# Nanobody replacements against the UPF0102 protein ENN08_02045

The target is ENN08_02045, a UPF0102 family protein from Bacteroidota, and the sequence shown may be just one domain of it. The site spans one face of a helix, a nearby strand and adjoining loops. All structures and binding outcomes here are computed, not measured.

Target sequence: MAEHNELGKSGEQIAIEHLTNKGYKILETNWRAGRFEIDIIAQVNKQIIVAEVKTRTSNYLMEPEAAVTKDKRRMLIKAADIYVQRHNIDLEVRFDIISIVISKEEFRINHIEDAFYPMM

Starting nanobody: QVQLVESGGGVVQTGDSLMLSCTVSGHSLSTFIAGWFRQTPRKQREFVAAILWSGKVPIYGNSVKGRFTVSRDNAKNMVYLRMNSLKPEDTAVYFCAVTSNTDSVGVNPEEYDYWGQGTQVTVSS

The predicted pose of the binder on its target:
């Protein structure tokens, strides 16, 4: 659904507001540990949510959804495991993709919950 | 020497639940990613589920997502697979496996170092 984009909002800011409006508690933004990076870590319904934010700037709101590469998925899976160990978290992890297309006056969000499945 | 022994297989009805267990001996489970695979005659081994070192990052095959739950207990050196809403299509020999490959996420059977002998699960109509 297209929404008004205030000047200067980043895709990550849009994703954080989206998650907050859906009742998620934001735990981390731009989390880093060595080579590992996670855009957003949140909590909802007794789950830890690792969200990858994919942002495109476009005048075409009908563009295809951005894909997360196999290597990025593997990195995120390992990064999530490290995060929950370091913080002694006793909750299971869900991986989400938040795809955002930004134009000059609008943005569109496609939030894919539980987006990772095995790559054979 | 690392050994894996599956248990808990059997014959059940469509819609039933069943829990498989895998006992790991000869090494601490904590150093491994653990996984479950299944195989029917004439088919390649299919990925079912994997669980990373923390026990908090499970990965599921598309055919079982939402119905199966993988877990591990490092203190007991045990890996589990709870199977709910079983279907005849779930009939297979189920294998537990482990790998110390730190570059793995556990979905590829070729990355696994040690395998159990398998346990039969049969789901009847």
């Amino acid at each position: 659904m297209a929404e008004h984009n205030e000047l200067g909002k980043s895709g990550e800011q849009i994703a954080i507001e989206h998650l907050t409006n859906k009742g998620y508690k934001i735990l981390e933004t731009n989390w880093r540990a060595g080579r590992f990076e996670i855009d957003i870590i949140a909590q909802v319904n007794k789950q830890i949510i690792v969200a990858e934010v994919k942002t495109r700037t476009s005048n075409y709101l009908m563009e295809p959804e951005a894909a997360v590469t196999k290597d990025k998925r593997r990195m995120l899976i390992k990064a999530a495991d490290i995060y929950v160990q370091r913080h002694n978290i006793d909750l299971e992890v869900r991986f989400d993709i938040i795809s955002i297309v930004i134009s000059k006056e609008e943005f569109r969000i496609n939030h894919i919950e539980d987006a990772f499945y095995p790559m054979m | 020497q690392v050994q894996l022994v599956e248990s808990g297989g059997g014959v059940v009805q469509t819609g039933d639940s069943l829990m498989l267990s895998c006992t790991v001996s000869g090494h601490s489970l904590s150093t491994f990613i653990a996984g479950w695979f299944r195989q029917t005659p004439r088919k390649q081994r299919e990925f079912v589920a994997a669980i990373l070192w923390s026990g908090k990052v499970p990965i599921y095959g598309n055919s079982v997502k939402g119905r199966f739950t993988v877990s591990r207990d490092n203190a007991k050196n045990m890996v589990y697979l709870r199977m709910n809403s079983l279907k005849p299509e779930d009939t297979a020999v189920y294998f537990c496996a482990v790998t110390s490959n730190t570059d793995s996420v556990g979905v590829n059977p070729e990355e696994y170092d040690y395998w159990g002998q398998g346990t039969q699960v049969t789901v009847s109509s």

Residues are numbered sequentially along each chain, not by an antibody scheme. Each design is compared with the parent, the best design so far, which is initially the starting nanobody.

## CDR2 and CDR3 along the target helix

Problem: What binding outcome is expected for p.Leu52Asp/p.Val105Tyr relative to the parent?

Solution: Binding is likely much impaired. In the parent, CDR2's Leu52 packs against target Ile77 and Asp81, while CDR3's Val105 rests on target Arg74, Ile77 and Lys78. The design has no reliable pose, so its contacts are unknown. Aspartate may be repelled by Asp81, and tyrosine may crowd the helix.

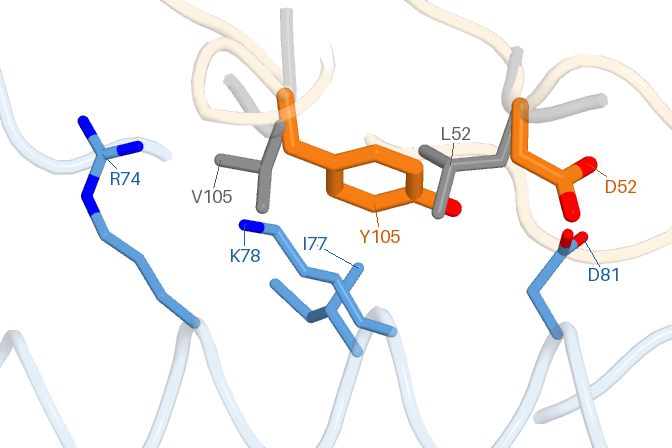
The p.Leu52Asp/p.Val105Tyr design is laid onto the parent's pose near target Arg74, Ile77, Lys78 and Asp81, with old side chains gray, new ones orange and target residues blue. Only one of the repeated predictions is pictured each time, with dashes for its possible hydrogen bonds; the text follows the consensus of the predictions, so the two can differ.

Problem: Does p.Ser104Lys/p.Glu111Lys raise predicted binding?

Solution: It doesn't; it lowers it sharply. In the parent's CDR3, Ser104 only grazes target Arg74 and Lys78, and Glu111 forms a salt bridge with Arg74. No dependable placement emerges for the design, plausibly because it removes that acid and brings positive charges to an already positive patch.

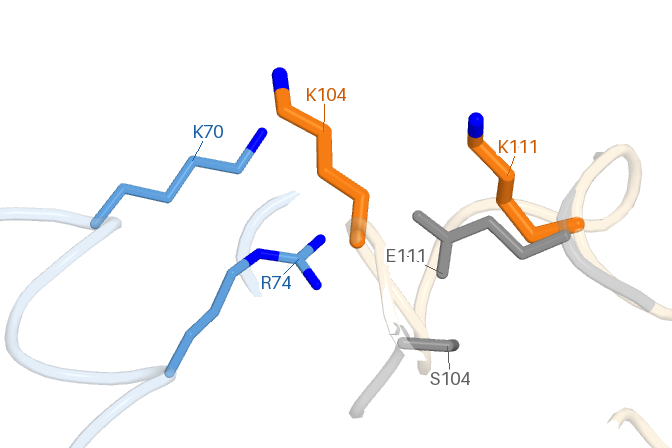
The p.Ser104Lys/p.Glu111Lys design is overlaid on the parent's pose beside target Lys70 and Arg74.

Problem: What does p.Leu52Asn/p.Val107Thr do to predicted binding?

Solution: It greatly weakens it, leaving the pose uncertain. Binder Leu52 covers target Ile77, and CDR3's Val107 leans on target Pro118. Both replacements put polar groups at these nonpolar contacts. Asparagine is neutral, so if position 52 contributes to both its setbacks, lost packing is a better shared explanation than charge.

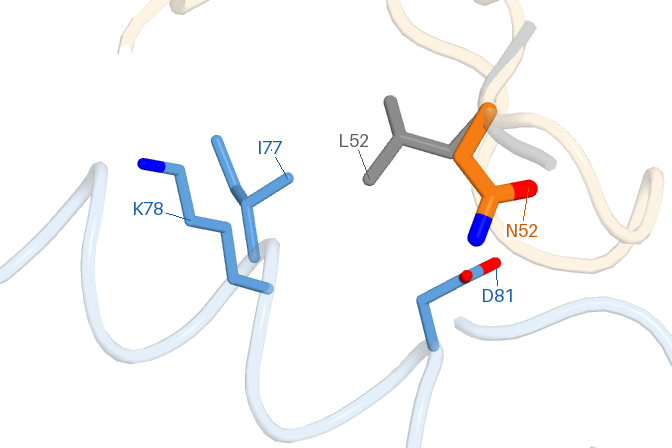
Here p.Leu52Asn is superimposed on the parent's pose near target Ile77, Lys78 and Asp81.

Problem: Would p.Val105Tyr/p.Glu111Tyr likely compromise the binder's hold on the target?

Solution: Yes, probably severely. Binder Val105 is a compact fit against the helix, and Glu111 balances the charge of target Arg74. Tyrosine is far bulkier than the former and lacks the latter's charge. With no trustworthy pose, the effects cannot be separated.

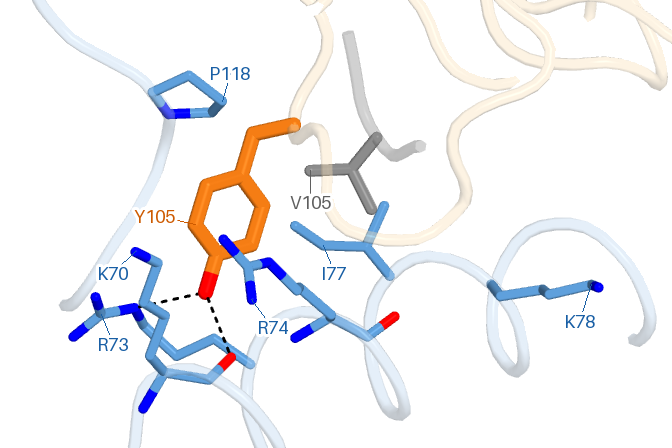
The p.Val105Tyr replacement appears with target Lys70, Arg73, Arg74, Ile77, Lys78 and Pro118.

## The helix and its neighbouring strand

Problem: How is p.Val57Pro/p.Thr102Ile expected to bind relative to the parent?

Solution: It likely binds far more weakly, and its placement is unresolved. CDR2's Val57 nestles between target helix and strand, against Ala80, Asp81, Val93 and Phe95. CDR3's Thr102 hydrogen-bonds through its backbone to target Lys78. Proline could distort CDR2, whereas isoleucine could in principle keep that backbone bond.

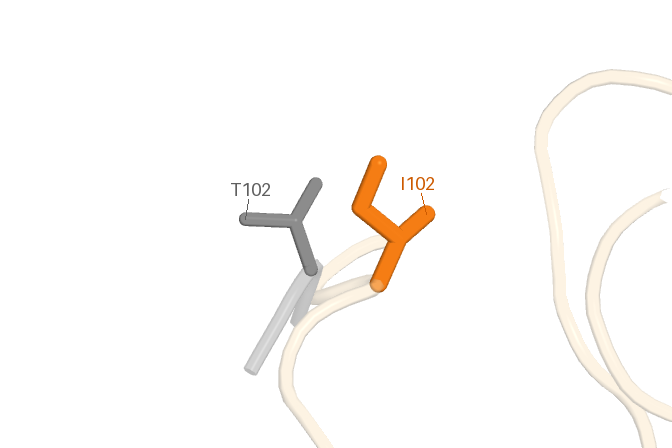
The p.Thr102Ile replacement is laid onto the parent's pose, with no target residue close enough to draw.

Problem: Is p.Val57Ile/p.Glu111Tyr predicted to raise binding?

Solution: No; predicted binding falls steeply, without a convincing pose. Isoleucine keeps binder position 57 hydrophobic but adds a carbon beside target Val93 and Phe95. Tyrosine again removes the salt bridge from binder Glu111 to target Arg74. That loss might suffice, so isoleucine's own effect remains open.

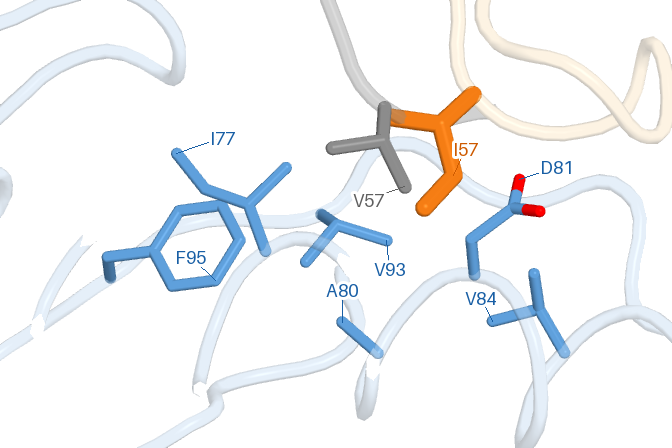
The p.Val57Ile replacement is shown among target Ile77, Ala80, Asp81, Val84, Val93 and Phe95.

## Around target Arg74, Asp81 and Pro118

Problem: What does p.Glu111Leu do to modelled binding?

Solution: It weakens it drastically. Leucine approaches glutamate in size but cannot pair with target Arg74, and the design finds no reliable pose. This lone replacement shows that binder Glu111 matters to the prediction, probably through its salt bridge.

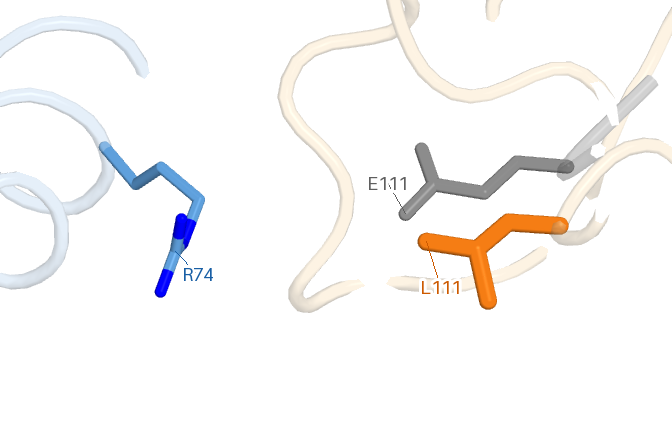
The p.Glu111Leu replacement is drawn beside target Arg74.

Problem: Would p.Ser54Tyr/p.Val105Lys likely loosen the binder's hold?

Solution: Yes, it likely loosens it greatly. CDR2's Ser54 hydrogen-bonds to target Asp81 through both backbone and side chain, and touches Gln85. A tyrosine ring may not fit so close to the helix, while lysine at binder 105 brings positive charge toward target Arg74 and Lys78. The uncertain pose confirms neither idea.

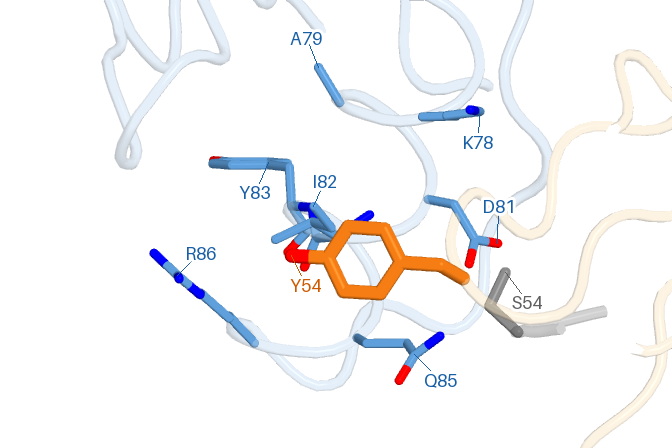
Here p.Ser54Tyr is overlaid on the parent's pose near target Lys78, Ala79, Asp81, Ile82, Tyr83, Gln85 and Arg86.

Problem: What binding outcome is expected for p.Ser54Gln/p.Val107Leu?

Solution: Binding is likely far below the parent's, with no settled pose. Glutamine can hydrogen-bond, but may overreach the short gap that binder Ser54 spans to target Asp81. Leucine keeps binder 107 nonpolar but changes the shape presented to target Pro118.

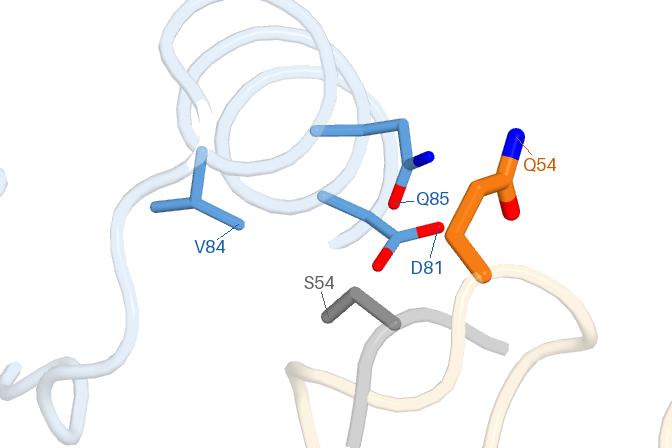
The p.Ser54Gln replacement is shown with target Asp81, Val84 and Gln85.

Problem: Does p.Ala34Met/p.Glu111Asp raise predicted binding?

Solution: It doesn't; it lowers it heavily, and the pose is again unreliable. Aspartate retains binder Glu111's charge but may be too short to reach target Arg74. CDR1's Ala34 has no steady target contact, though methionine there could disturb the nanobody's own packing. Either could be responsible.

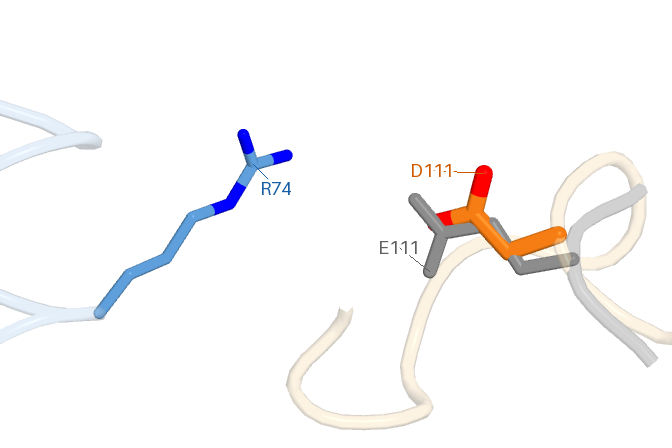
The p.Glu111Asp replacement appears beside target Arg74.

Problem: What does p.Ser54Asn/p.Val107Ala do to computed binding?

Solution: It weakens it greatly, yielding no credible placement. Even asparagine is larger than binder Ser54 and may spoil the hydrogen-bond geometry at target Asp81. Alanine at binder 107 offers target Pro118 less surface than valine does.

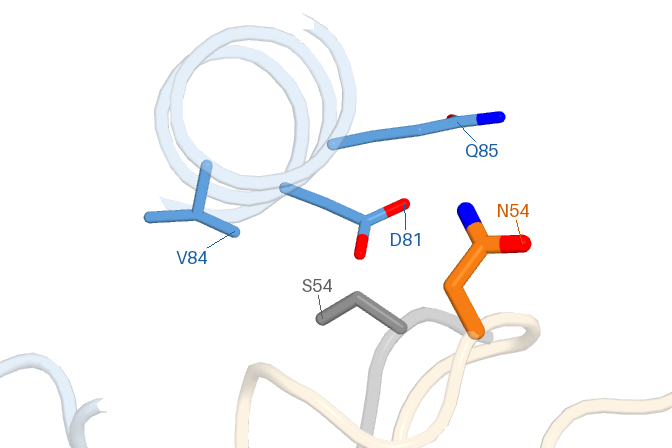
The p.Ser54Asn replacement is drawn with target Asp81, Val84 and Gln85.

Problem: Would p.Glu111Gly likely compromise the hold?

Solution: Yes, probably severely. Glycine removes the side chain that pairs with target Arg74, and no dependable pose remains. Since leucine alone also fares badly here, the missing acid is a likelier common cause than size or loop flexibility.

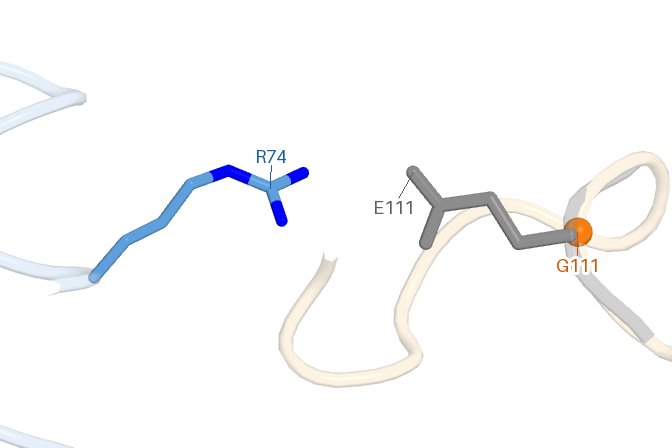
Here p.Glu111Gly is laid onto the parent's pose beside target Arg74.

Problem: How is p.Ser54Tyr/p.Val107Ser expected to bind relative to the parent?

Solution: Binding is likely impaired, though less drastically than in the earlier designs. Tyrosine displaces the small hydroxyl side chain that bonds to target Asp81, and serine gives up valine's nonpolar surface against target Pro118. The pose is uncertain, so contacts cannot explain the milder drop.

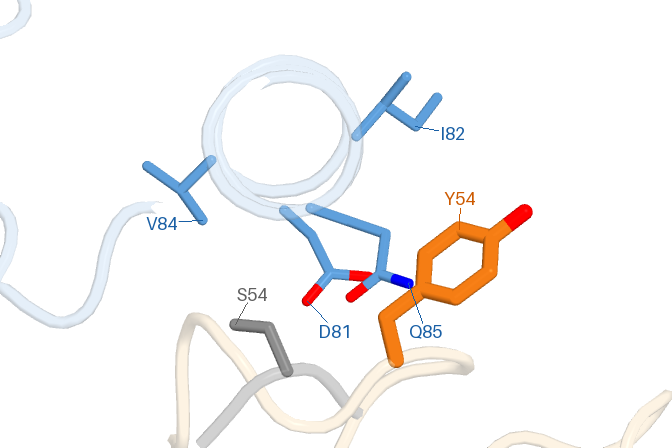
The p.Ser54Tyr replacement appears with target Asp81, Ile82, Val84 and Gln85.

## CDR3 and CDR2 at the edges of the site

Problem: Does p.Asn108Asp raise predicted binding?

Solution: It does. CDR3's Asn108 has no steady target contact, whereas Asp108 forms a salt bridge with target Arg74. Adding negative charge with almost no change of shape probably suits this basic patch. Binder Pro58 also comes to rest against target Glu92. This design becomes the parent.

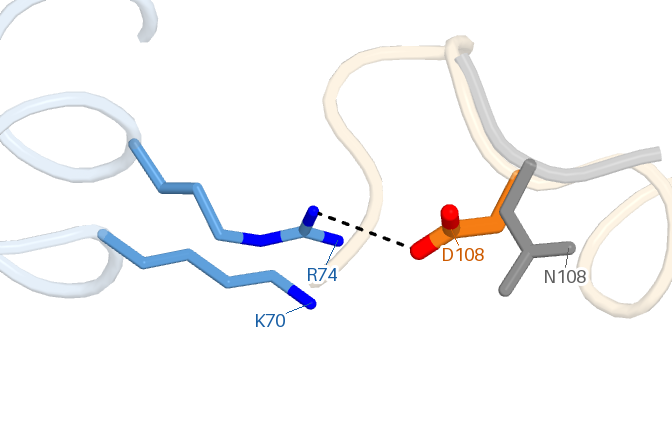
The p.Asn108Asp replacement is shown with target Lys70 and Arg74.

Problem: What does p.Val105Phe/p.Asp108Ser do to predicted binding?

Solution: It weakens it sharply, leaving no reliable pose. Serine cannot keep the new salt bridge to target Arg74. Phenylalanine is hydrophobic like binder Val105, but may be too large for the space against target Arg74, Ile77 and Lys78. The parent stands, with Asp108.

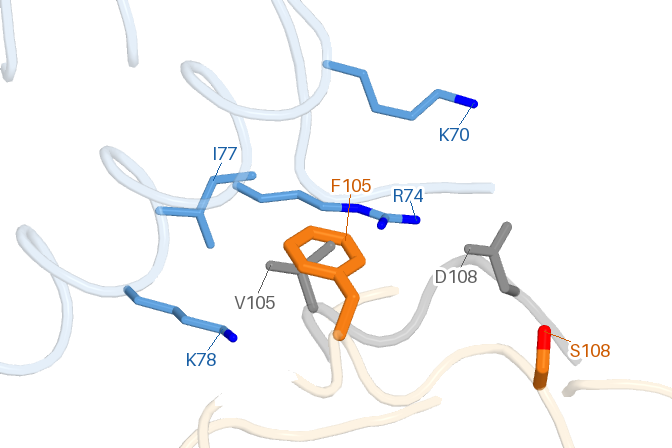
The p.Val105Phe/p.Asp108Ser design is drawn with target Lys70, Arg74, Ile77 and Lys78.

Problem: Would p.Pro58Thr/p.Pro109Leu likely compromise the hold?

Solution: Unlikely; the hold would probably tighten. CDR2's Pro58 touches target Glu92, but Thr58 has no steady contact, and binder Lys56 now packs against Glu92. CDR3's position 109 has no steady contact before or after, and binder Thr102 loses its backbone bond to target Lys78. These contacts do not explain the gain. Removing prolines may let the loops settle differently, but neither replacement is tested alone. Both are carried forward.

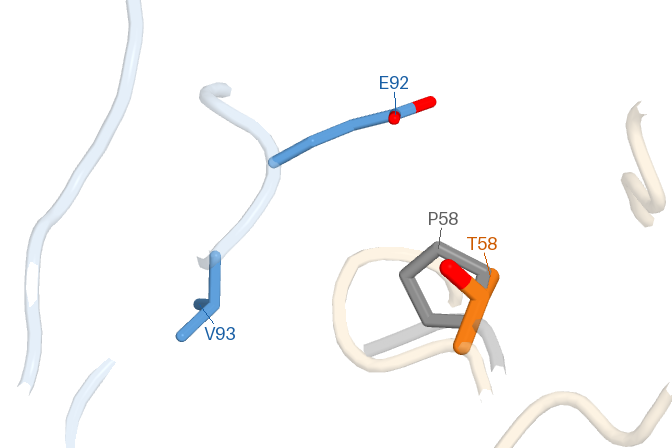
The p.Pro58Thr replacement appears near target Glu92 and Val93.

## What this target wants from a binder

The best design carries p.Pro58Thr/p.Asn108Asp/p.Pro109Leu. It is predicted to bind far better than the starting nanobody, with a confidently modelled interface.

Final nanobody: QVQLVESGGGVVQTGDSLMLSCTVSGHSLSTFIAGWFRQTPRKQREFVAAILWSGKVTIYGNSVKGRFTVSRDNAKNMVYLRMNSLKPEDTAVYFCAVTSNTDSVGVDLEEYDYWGQGTQVTVSS

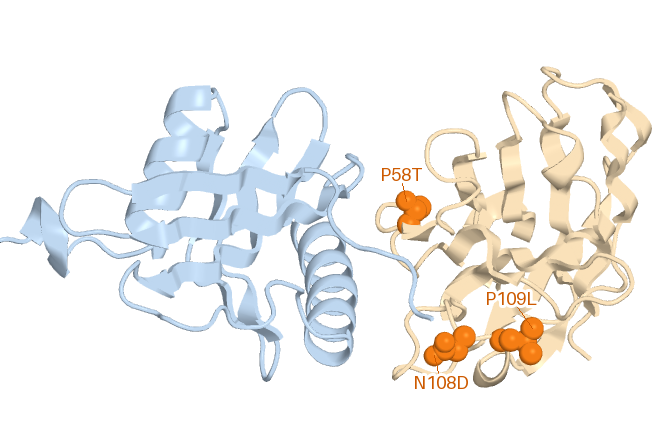
The whole final complex shows the target in pale blue, the binder in pale orange and side chains that differ from the start as orange spheres.

The predictions favor acids facing target Arg74: binder Glu111 and Asp108, each supported by a replacement made alone. They also favor keeping aliphatic Leu52 and Val105 against target Ile77, Val57 between helix and strand, and a small Ser54 hydrogen-bonding to target Asp81. Val107 stays too, although binder Asn62 is the residue packing against target Pro118 in the final model. These preferences are less certain, since they come from paired replacements.

Other contacts persist untested. Binder Lys56 forms a salt bridge with target Asp90 and a backbone bond with Val93, and binder Ile59 packs against target Ile77. Framework Lys65 pairs with target Asp114 and bonds to the backbones of Asp114 and Phe116.

The predictions argue against removing the acids, adding positive charge near target Arg74 and Lys78, enlarging binder positions 54 and 105, or making position 52 polar. All the predicted gains come from changing peripheral loop positions while leaving the central contact residues in place.